User: The target is a DUF4783 domain-containing protein from Sphingobacterium.

Target sequence: MRISANNIDKNSLPRYESSLFISDINDALMLQLKAGNAKNIARHFATNVTLSILSEDGQYSKFQAEMLLESFFSKNKPGAVKLIQKITNKTNYSYYVYQLTSNKNLFRVFVKISSAKSTQTIEEFRVEKQASK

Starting minibinder: EEELVFEVEQNLKAYKNPKEAAEDRRENVKTLARTEAEKRGWKVAPKSEIPKGYEGYILVLFDPKTKKFYPVAANLSRSLQQ

Folding the sequences together gives this model.
């Protein structure tokens, strides 16, 4: 289990791999959230994804979820994105919690990621508005 | 009796103080623990049914098939940078 068990020191690692594809989805999400790029985020969605945007919950196809997420970004153009928590237990799922700023609005974005084999898939994507203060 | 331990990496600089950071960890782990319970067919144990010794945990889950209780804990495993 190269990925889940190790603190990785770049200078002492054999090459690459693996915790890097978990890193890679976080890197992609940070970039694409900041860009408001629903299309590129949706490439990681499961075939049917649980989407909750500002408490509007539903099970959607990948395409429907992309359209809903695009609508959110058009109304709330992102300015800054931070990863504020990564939460795991001994299962194949991880939860990433981001803080997204849009104009003066602060949002929390929760992303549930399933890692199977070498594929990382978004199974749940949730956006909640946070108090500014 | 096995604990459900959630390992949390957290950007502590996103919070005004350590108390706020800890509260946010607890709340987010509670949410995730409830989701995990639903997937397993487990329930959140009501206060009146929490076994002695489990009072300090974030939540206690209960598997009605095995009658076992699973306390939930959150560990801050490392600080995220930025």
């Amino acid at each position: 289990m190269r990925i889940s068990a190790n603190n990785i020191d770049k200078n002492s690692l054999p090459r690459y791999e693996s915790s890097l594809f978990i890193s890679d989805i976080n890197d992609a999400l940070m970039l694409q959230l900041k860009a408001g790029n629903a299309k590129n985020i949706a490439r990681h969605f499961a075939t049917n994804v649980t989407l909750s945007i500002l408490s509007e919950d539903g099970q959607y196809s990948k395409f429907q979820a992309e359209m809903l997420l695009e609508s959110f970004f058009s109304k709330n153009k992102p300015g800054a994105v931070k990863l504020i928590q990564k939460i795991t237990n001994k299962t194949n799922y991880s939860y990433y919690v981001y803080q997204l700023t849009s104009n003066k609005n602060l949002f929390r974005v929760f992303v549930k990621i399933s890692s199977a084999k070498s594929t990382q898939t978004i199974e749940e994507f949730r956006v909640e508005k946070q108090a500014s203060k | 009796e096995e604990e459900l331990v959630f390992e949390v990496e957290q950007n502590l600089k996103a919070y005004k103080n350590p108390k706020e950071a800890a509260e946010d960890r607890r709340e987010n782990v509670k949410t995730l623990a409830r989701t995990e319970a639903e997937k397993r067919g487990w329930k959140v144990a009501p206060k009146s049914e929490i076994p002695k010794g489990y009072e300090g945990y974030i939540l206690v889950l209960f598997d009605p098939k095995t009658k076992k209780f699973y306390p939930v804990a959150a560990n801050l495993s490392r600080s995220l940078q930025q």

Reply: All structures and binding outcomes here are computed predictions, not experimental measurements.

User: Round 1 mutates the binder with V8A in its first strand, and N28F and E36S in its first helix. What happens?

Reply: Val8 lies against target Gln85 and Ile87, Asn28 hydrogen-bonds to that glutamine, and Glu36 has no steady partner. The variant ranks far below the starting design, which stays the template. No reliable pose emerges, so the cause is unclear.

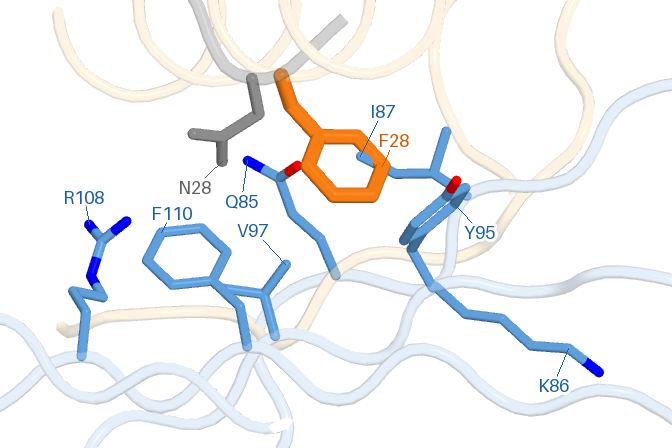
N28F overlaid on the earlier pose near target Gln85, Arg108 and Phe110, with the old side chain gray, the new orange and target residues blue. The close-ups each come from a single predicted structure, whose polar contacts are dashed; a bond that most other predictions lack is treated as absent in the text.

User: What about D24E and E36N in the helix?

Reply: Binder Asp24 hydrogen-bonds to target Gln85 and forms a salt bridge with target Arg108. Computed binding goes down sharply. The binder's placement is uncertain, so contacts cannot explain the drop.

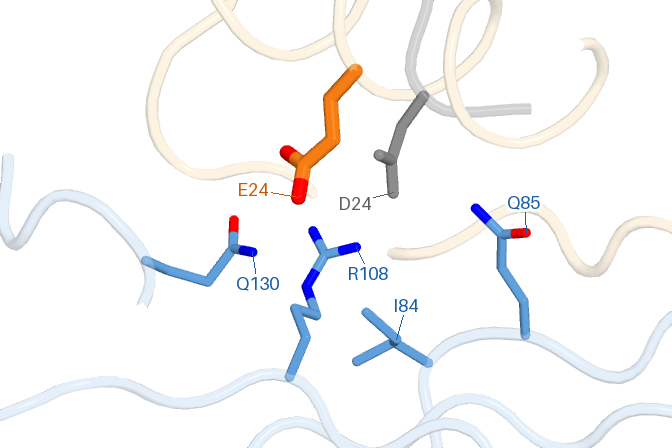
D24E overlaid on the earlier pose, near target Gln85 and Arg108.

User: And D24T with K39E?

Reply: Asp24 changes alongside helix residue Lys39, which sits near the target's like-charged Lys112. The pair is predicted to be deleterious. Glu39 bridges to that lysine but approaches target Glu124, while Thr24 only grazes the aspartate's partners. The lost bonds may outweigh the new one.

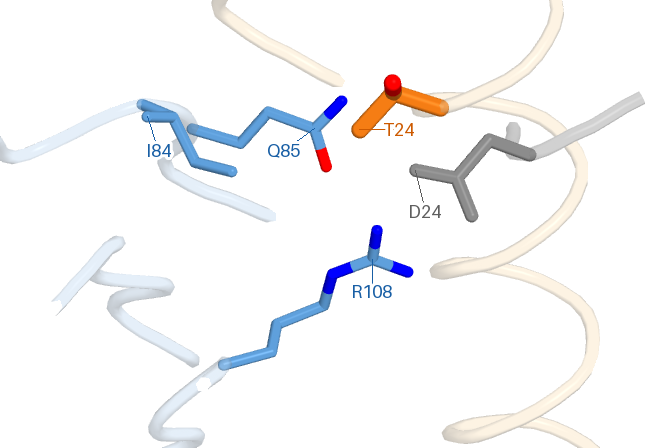
D24T beside target Ile84, Gln85 and Arg108.

User: How do F6V, V8E and R40S fare?

Reply: On the binder's strand, Phe6 covers target Ile87 and Asn89, close to Val8; helix residue Arg40 makes no lasting contact. The modelled interface deteriorates greatly. Val6 keeps only target Ile87 and Glu8 hardly engages, suggesting that this hydrophobic spot needs fuller cover.

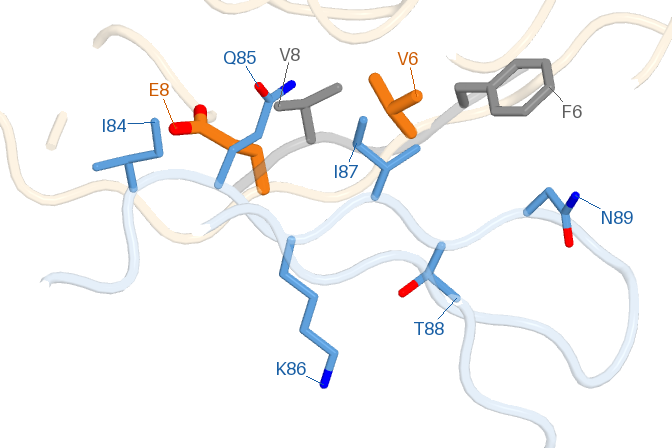
F6V and V8E along target Ile84 to Asn89.

User: Round 5 combines Q10I and D24Q.

Reply: Strand residue Gln10 touches target Gln85, as binder Asp24 does. This variant ranks lower. In a shifted pose, Ile10 keeps its contact but Gln24 makes neither of the aspartate's bonds, a plausible cost of removing the charge.

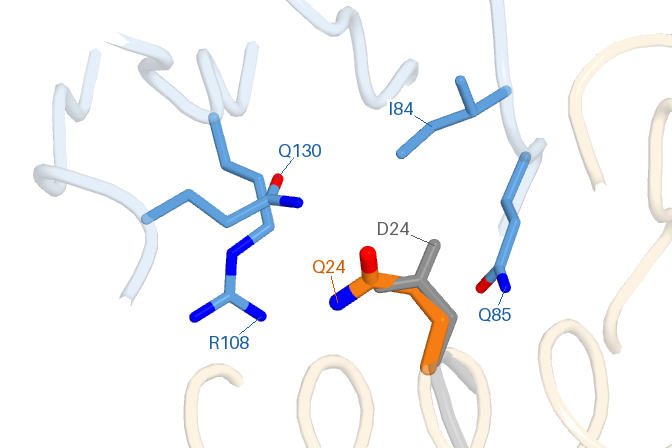
D24Q near target Gln85 and Arg108, with the old binder overlaid on the new pose.

User: What follows from R25V, L32F and L80P?

Reply: In the helix, Arg25 brushes target Gln85 and Leu32 rests on target Ile87 and Tyr95; loop residue Leu80 meets target Leu83 and Gln85. The set is predicted to weaken binding. Phe32 adds target Val97 and Phe110, and Val25 reaches target Ile3, but Pro80 disengages and the binder moves, perhaps offsetting those gains.

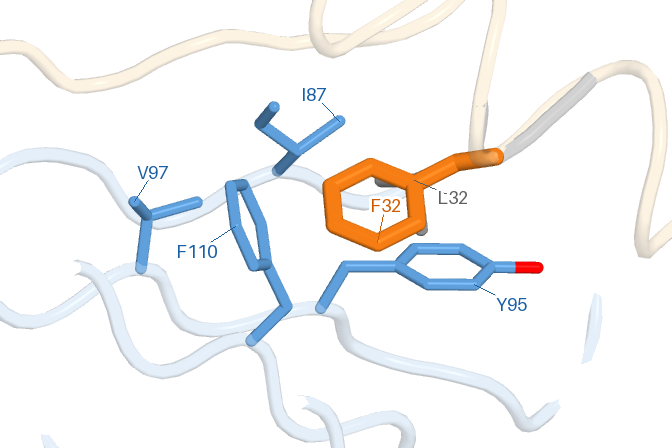
L32F among target Ile87, Tyr95, Val97 and Phe110, with the old binder overlaid on the new pose.

User: And Q10I, N11D and T35R?

Reply: Gln10 touches target Gln85, loop residue Asn11 pairs its backbone with target Ile84, and helix residue Thr35 skims target Tyr95. The combination is predicted to be neutral. Ile10 and Asp11 preserve their contacts. Arg35 bridges to target Glu124, but repulsion from target Arg126 may cancel the benefit.

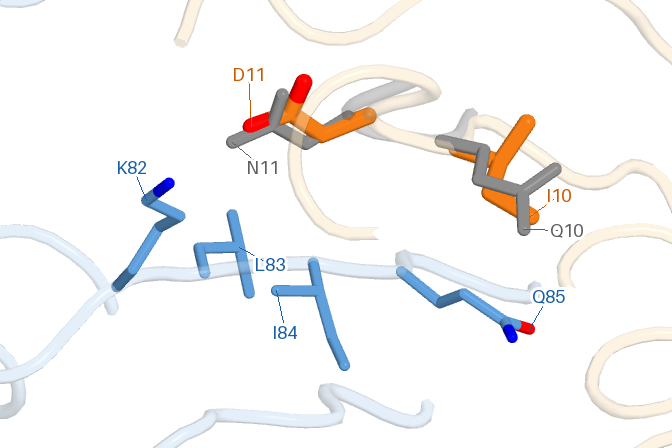
N11D and Q10I beside target Lys82 to Gln85.

User: Round 8 brings E9L, N11D and D24H.

Reply: Strand residue Glu9 pairs its backbone with target Lys86, Asn11 does so with target Ile84, and Asp24 holds target Gln85 and Arg108. Computed binding is about level, and the template stays. The pose shifts, yet both backbone bonds survive. Asp11 bridges to target Lys82 and His24 hydrogen-bonds to target Arg108, possibly compensating for the lost aspartate.

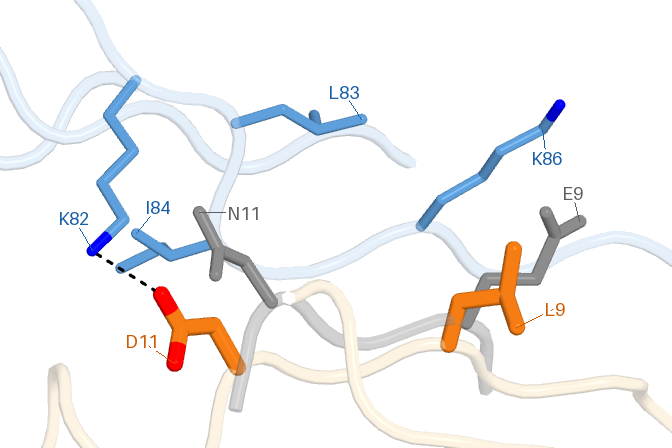
N11D and E9L near target Lys82, Ile84 and Lys86.

User: What do V5E, V8I and R25L do?

Reply: Strand residue Val5 grazes target Thr88 and Asn89, while Val8 and, faintly, Arg25 meet target Gln85. The design ranks far lower. Glu5 gains a salt bridge to target Lys90, but the binder shifts and Ile8 retains only target Ile87. Position 8 may have little spare room.

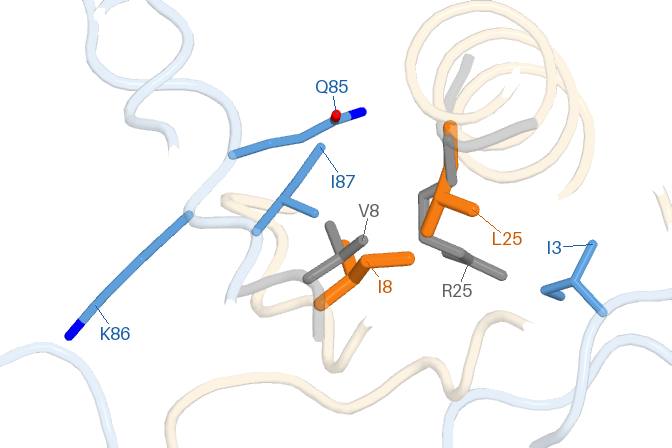
V8I and R25L near target Gln85 and Ile87, with the old binder overlaid on the new pose.

User: How about V8M, Y15W and L32A?

Reply: Val8 and Leu32 share target Ile87, and loop residue Tyr15 hydrogen-bonds to target Gln85. The mutations are predicted to be strongly deleterious. Without a dependable pose, disrupted packing is only a guess.

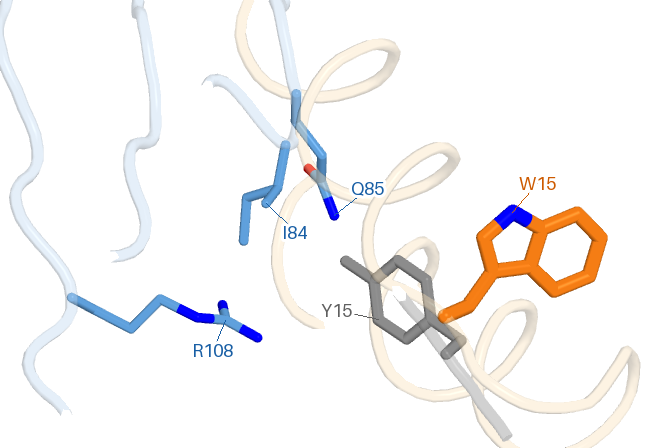
Y15W overlaid on the earlier pose, near target Ile84, Gln85 and Arg108.

User: Round 11 pairs L32M with K39D.

Reply: Leu32 sits on target Ile87 and Tyr95, and Lys39 near target Lys112. The ranking is essentially unchanged, so neither mutation is kept. Met32 adds target Phe110 and Asp39 bridges to target Lys112, though nearby target Glu123 may repel the new acid.

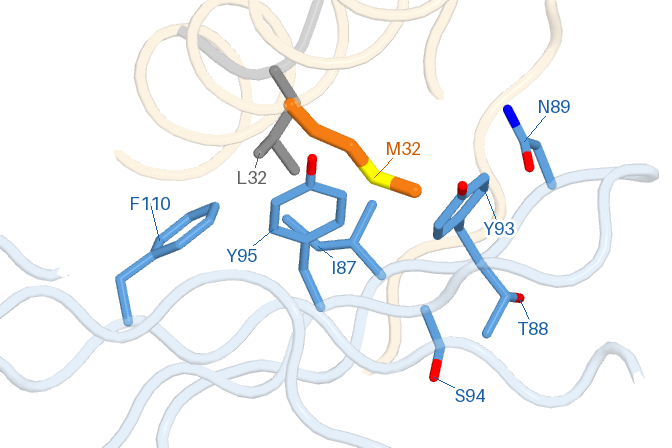
L32M among target Ile87, Tyr95 and Phe110.

User: And E7K with R40M?

Reply: Strand residue Glu7 pairs its backbone with target Thr88, while Arg40 has no stable partner. The modelled interface improves, making this the template. Lys7 keeps the backbone bond and Met40 stays unengaged, so neither directly explains the gain. A new salt bridge from binder Glu36 to target Lys112 may contribute.

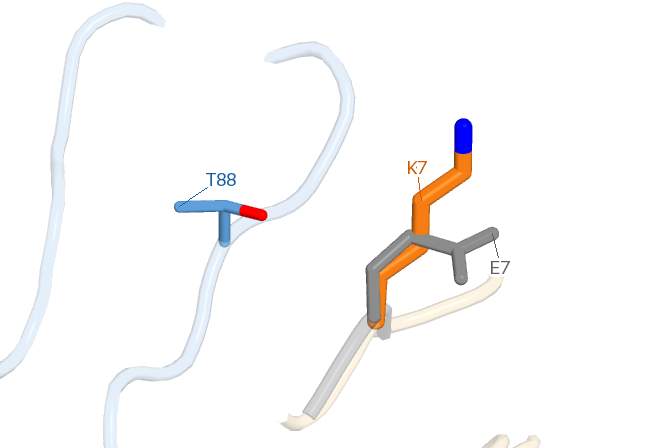
E7K beside target Thr88.

User: What do F6V and K39L do to that template?

Reply: Phe6 covers target Ile87 and Asn89, and Lys39 neighbours target Lys112. Computed binding goes down steeply. Leu39 removes the like-charge pairing, but Val6 again loses target Asn89, hinting that the large ring matters.

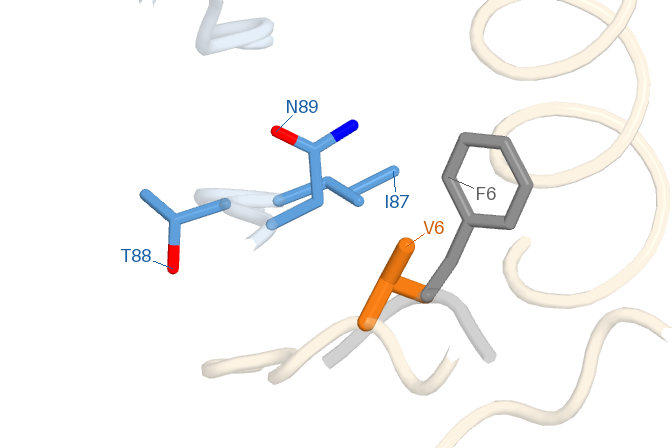
F6V beside target Ile87, Thr88 and Asn89.

User: Round 14 puts E20D, D24S and K39F in the helix.

Reply: Glu20 has no regular partner, Asp24 bonds to target Gln85 and Arg108, and Lys39 lies by target Lys112. The result ranks lower. Asp20 and Phe39 make no steady contact, and Ser24 keeps only the bond to the glutamine. Losing the salt bridge may be the cost, even though binder Asn28 now reaches the arginine.

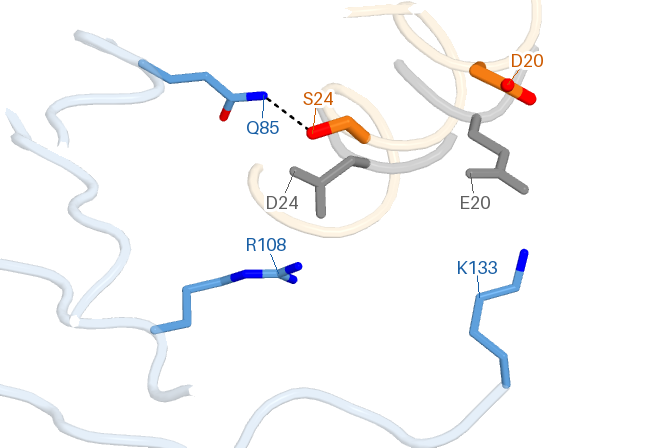
D24S and E20D with target Gln85, Arg108 and Lys133.

User: What about K7E and E36N?

Reply: Lys7 pairs with the backbone of target Thr88, and Glu36 bridges to target Lys112. Together the mutations are predicted to weaken binding greatly. There is no trustworthy pose, but neutral asparagine cannot form that salt bridge, which may matter.

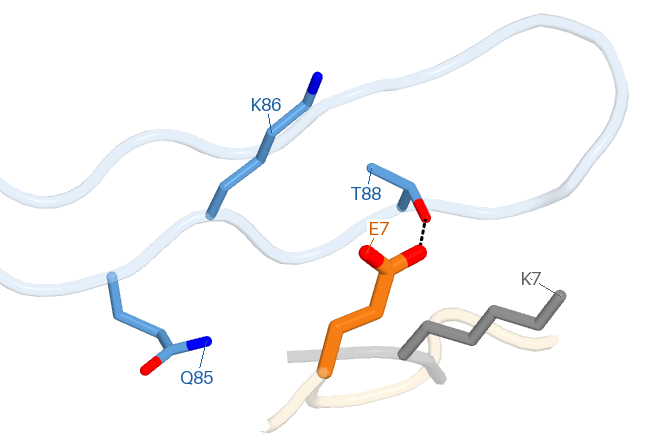
K7E near target Gln85, Lys86 and Thr88.

User: And K7E with Q10V?

Reply: Lys7 has that same backbone bond, and Gln10 leans on target Gln85. Computed binding goes up, and both mutations enter the template. Both contacts persist. Binder Asn11 gains a hydrogen bond to the backbone of target Leu83 and binder Ala14 meets target Ile84, although Asp24 lets go of target Gln85. Since Glu7 merely restores the starting residue, valine's preference for strands is a plausible explanation.

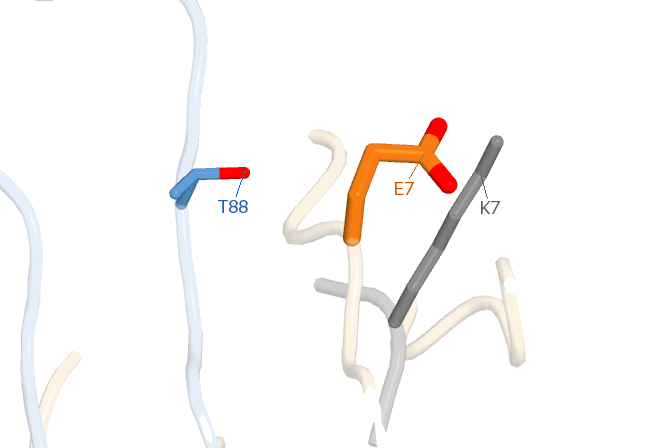
K7E beside target Thr88.

User: Round 17 tries L32I, T35W and M40K.

Reply: Leu32 now contacts target Ile87, Tyr95 and Phe110, Thr35 scarcely reaches target Glu124 and Arg126, and Met40 is unengaged. The set is predicted to be beneficial and becomes the template. Ile32 keeps the leucine's partners, Lys40 stays free, and Trp35 lies against target Tyr95, Phe110 and Arg126. Its broad ring probably extends the hydrophobic contact, though no variant isolates it.

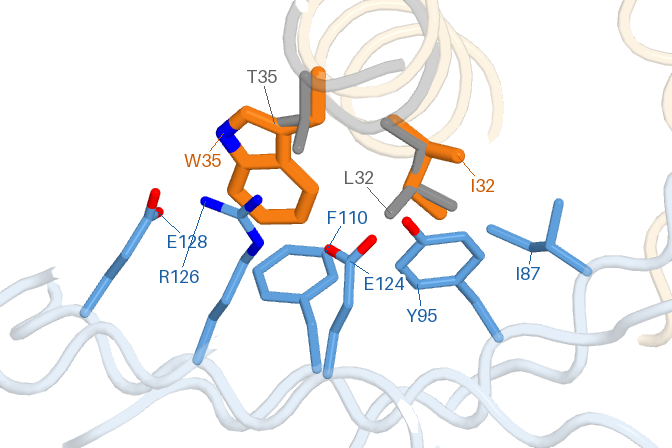
L32I and T35W among target Ile87, Tyr95, Phe110 and Arg126.

User: How do F6L, E36Y and K39S fare?

Reply: Phe6 covers target Ile87 and Asn89. Glu36 now touches target Tyr93, hydrogen-bonds to target Tyr95 and bridges to target Lys112, while Lys39 pairs with target Glu124. The modelled interface deteriorates. Leu6 keeps both partners, but Tyr36 and Ser39 largely disengage, so the lost polar network is the likelier cause.

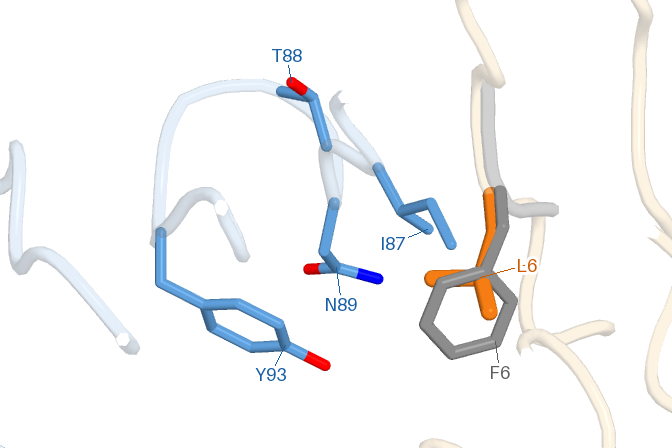
F6L near target Ile87, Asn89 and Tyr93.

User: And Y15D, V29K and E36R?

Reply: Tyr15 contacts target Ile84 and Gln85, helix residue Val29 rests on target Ile87, and Glu36 holds that network. The variant ranks much lower. The pose moves, Asp15 detaches, Lys29 only skims the isoleucine, and Arg36 faces target Lys112. Lost packing and charge repulsion probably both contribute.

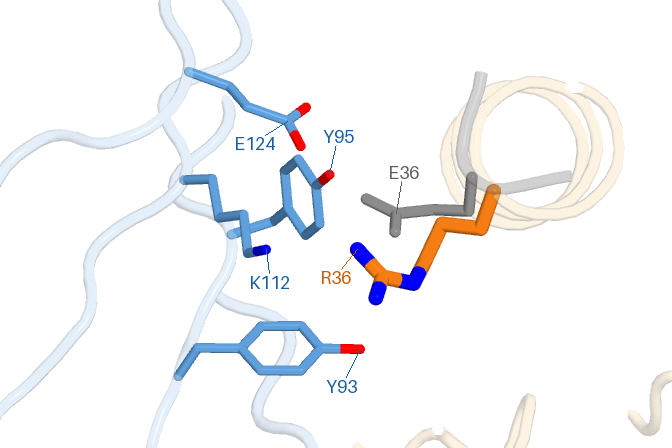
E36R among target Tyr93, Tyr95, Lys112 and Glu124.

User: Which design is best overall?

Reply: The round 17 template, carrying Q10V, L32I, T35W and R40K relative to the start. It ranks far higher than the starting design, with a confidently predicted interface.

Final sequence: EEELVFEVEVNLKAYKNPKEAAEDRRENVKTIARWEAEKKGWKVAPKSEIPKGYEGYILVLFDPKTKKFYPVAANLSRSLQQ

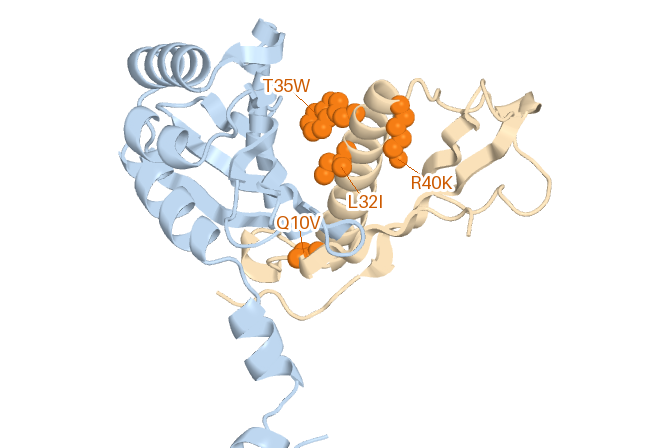
The final complex, with the target pale blue, the binder pale orange and side chains that differ from the start as orange spheres.

User: What does this target want from a binder?

Reply: The predictions favor backbone pairing from binder positions 7, 9 and 11 to target Thr88, Lys86 and Ile84, with some freedom in those side chains. They favor hydrophobic cover for target Ile87 from binder Phe6, Val8, Val29 and Ile32, a valine at 10, and a broad aromatic at 35 against target Tyr95 and Phe110.

Around that core, they favor hydrogen bonds from binder Tyr15 and Asn28 to target Gln85, an aspartate at 24 facing target Arg108, and a glutamate at 36 facing target Lys112. They argue against shrinking Phe6, replacing Val8 or Glu36, or putting charges against target Ile87. Because every round changes several residues, these individual preferences remain inferences.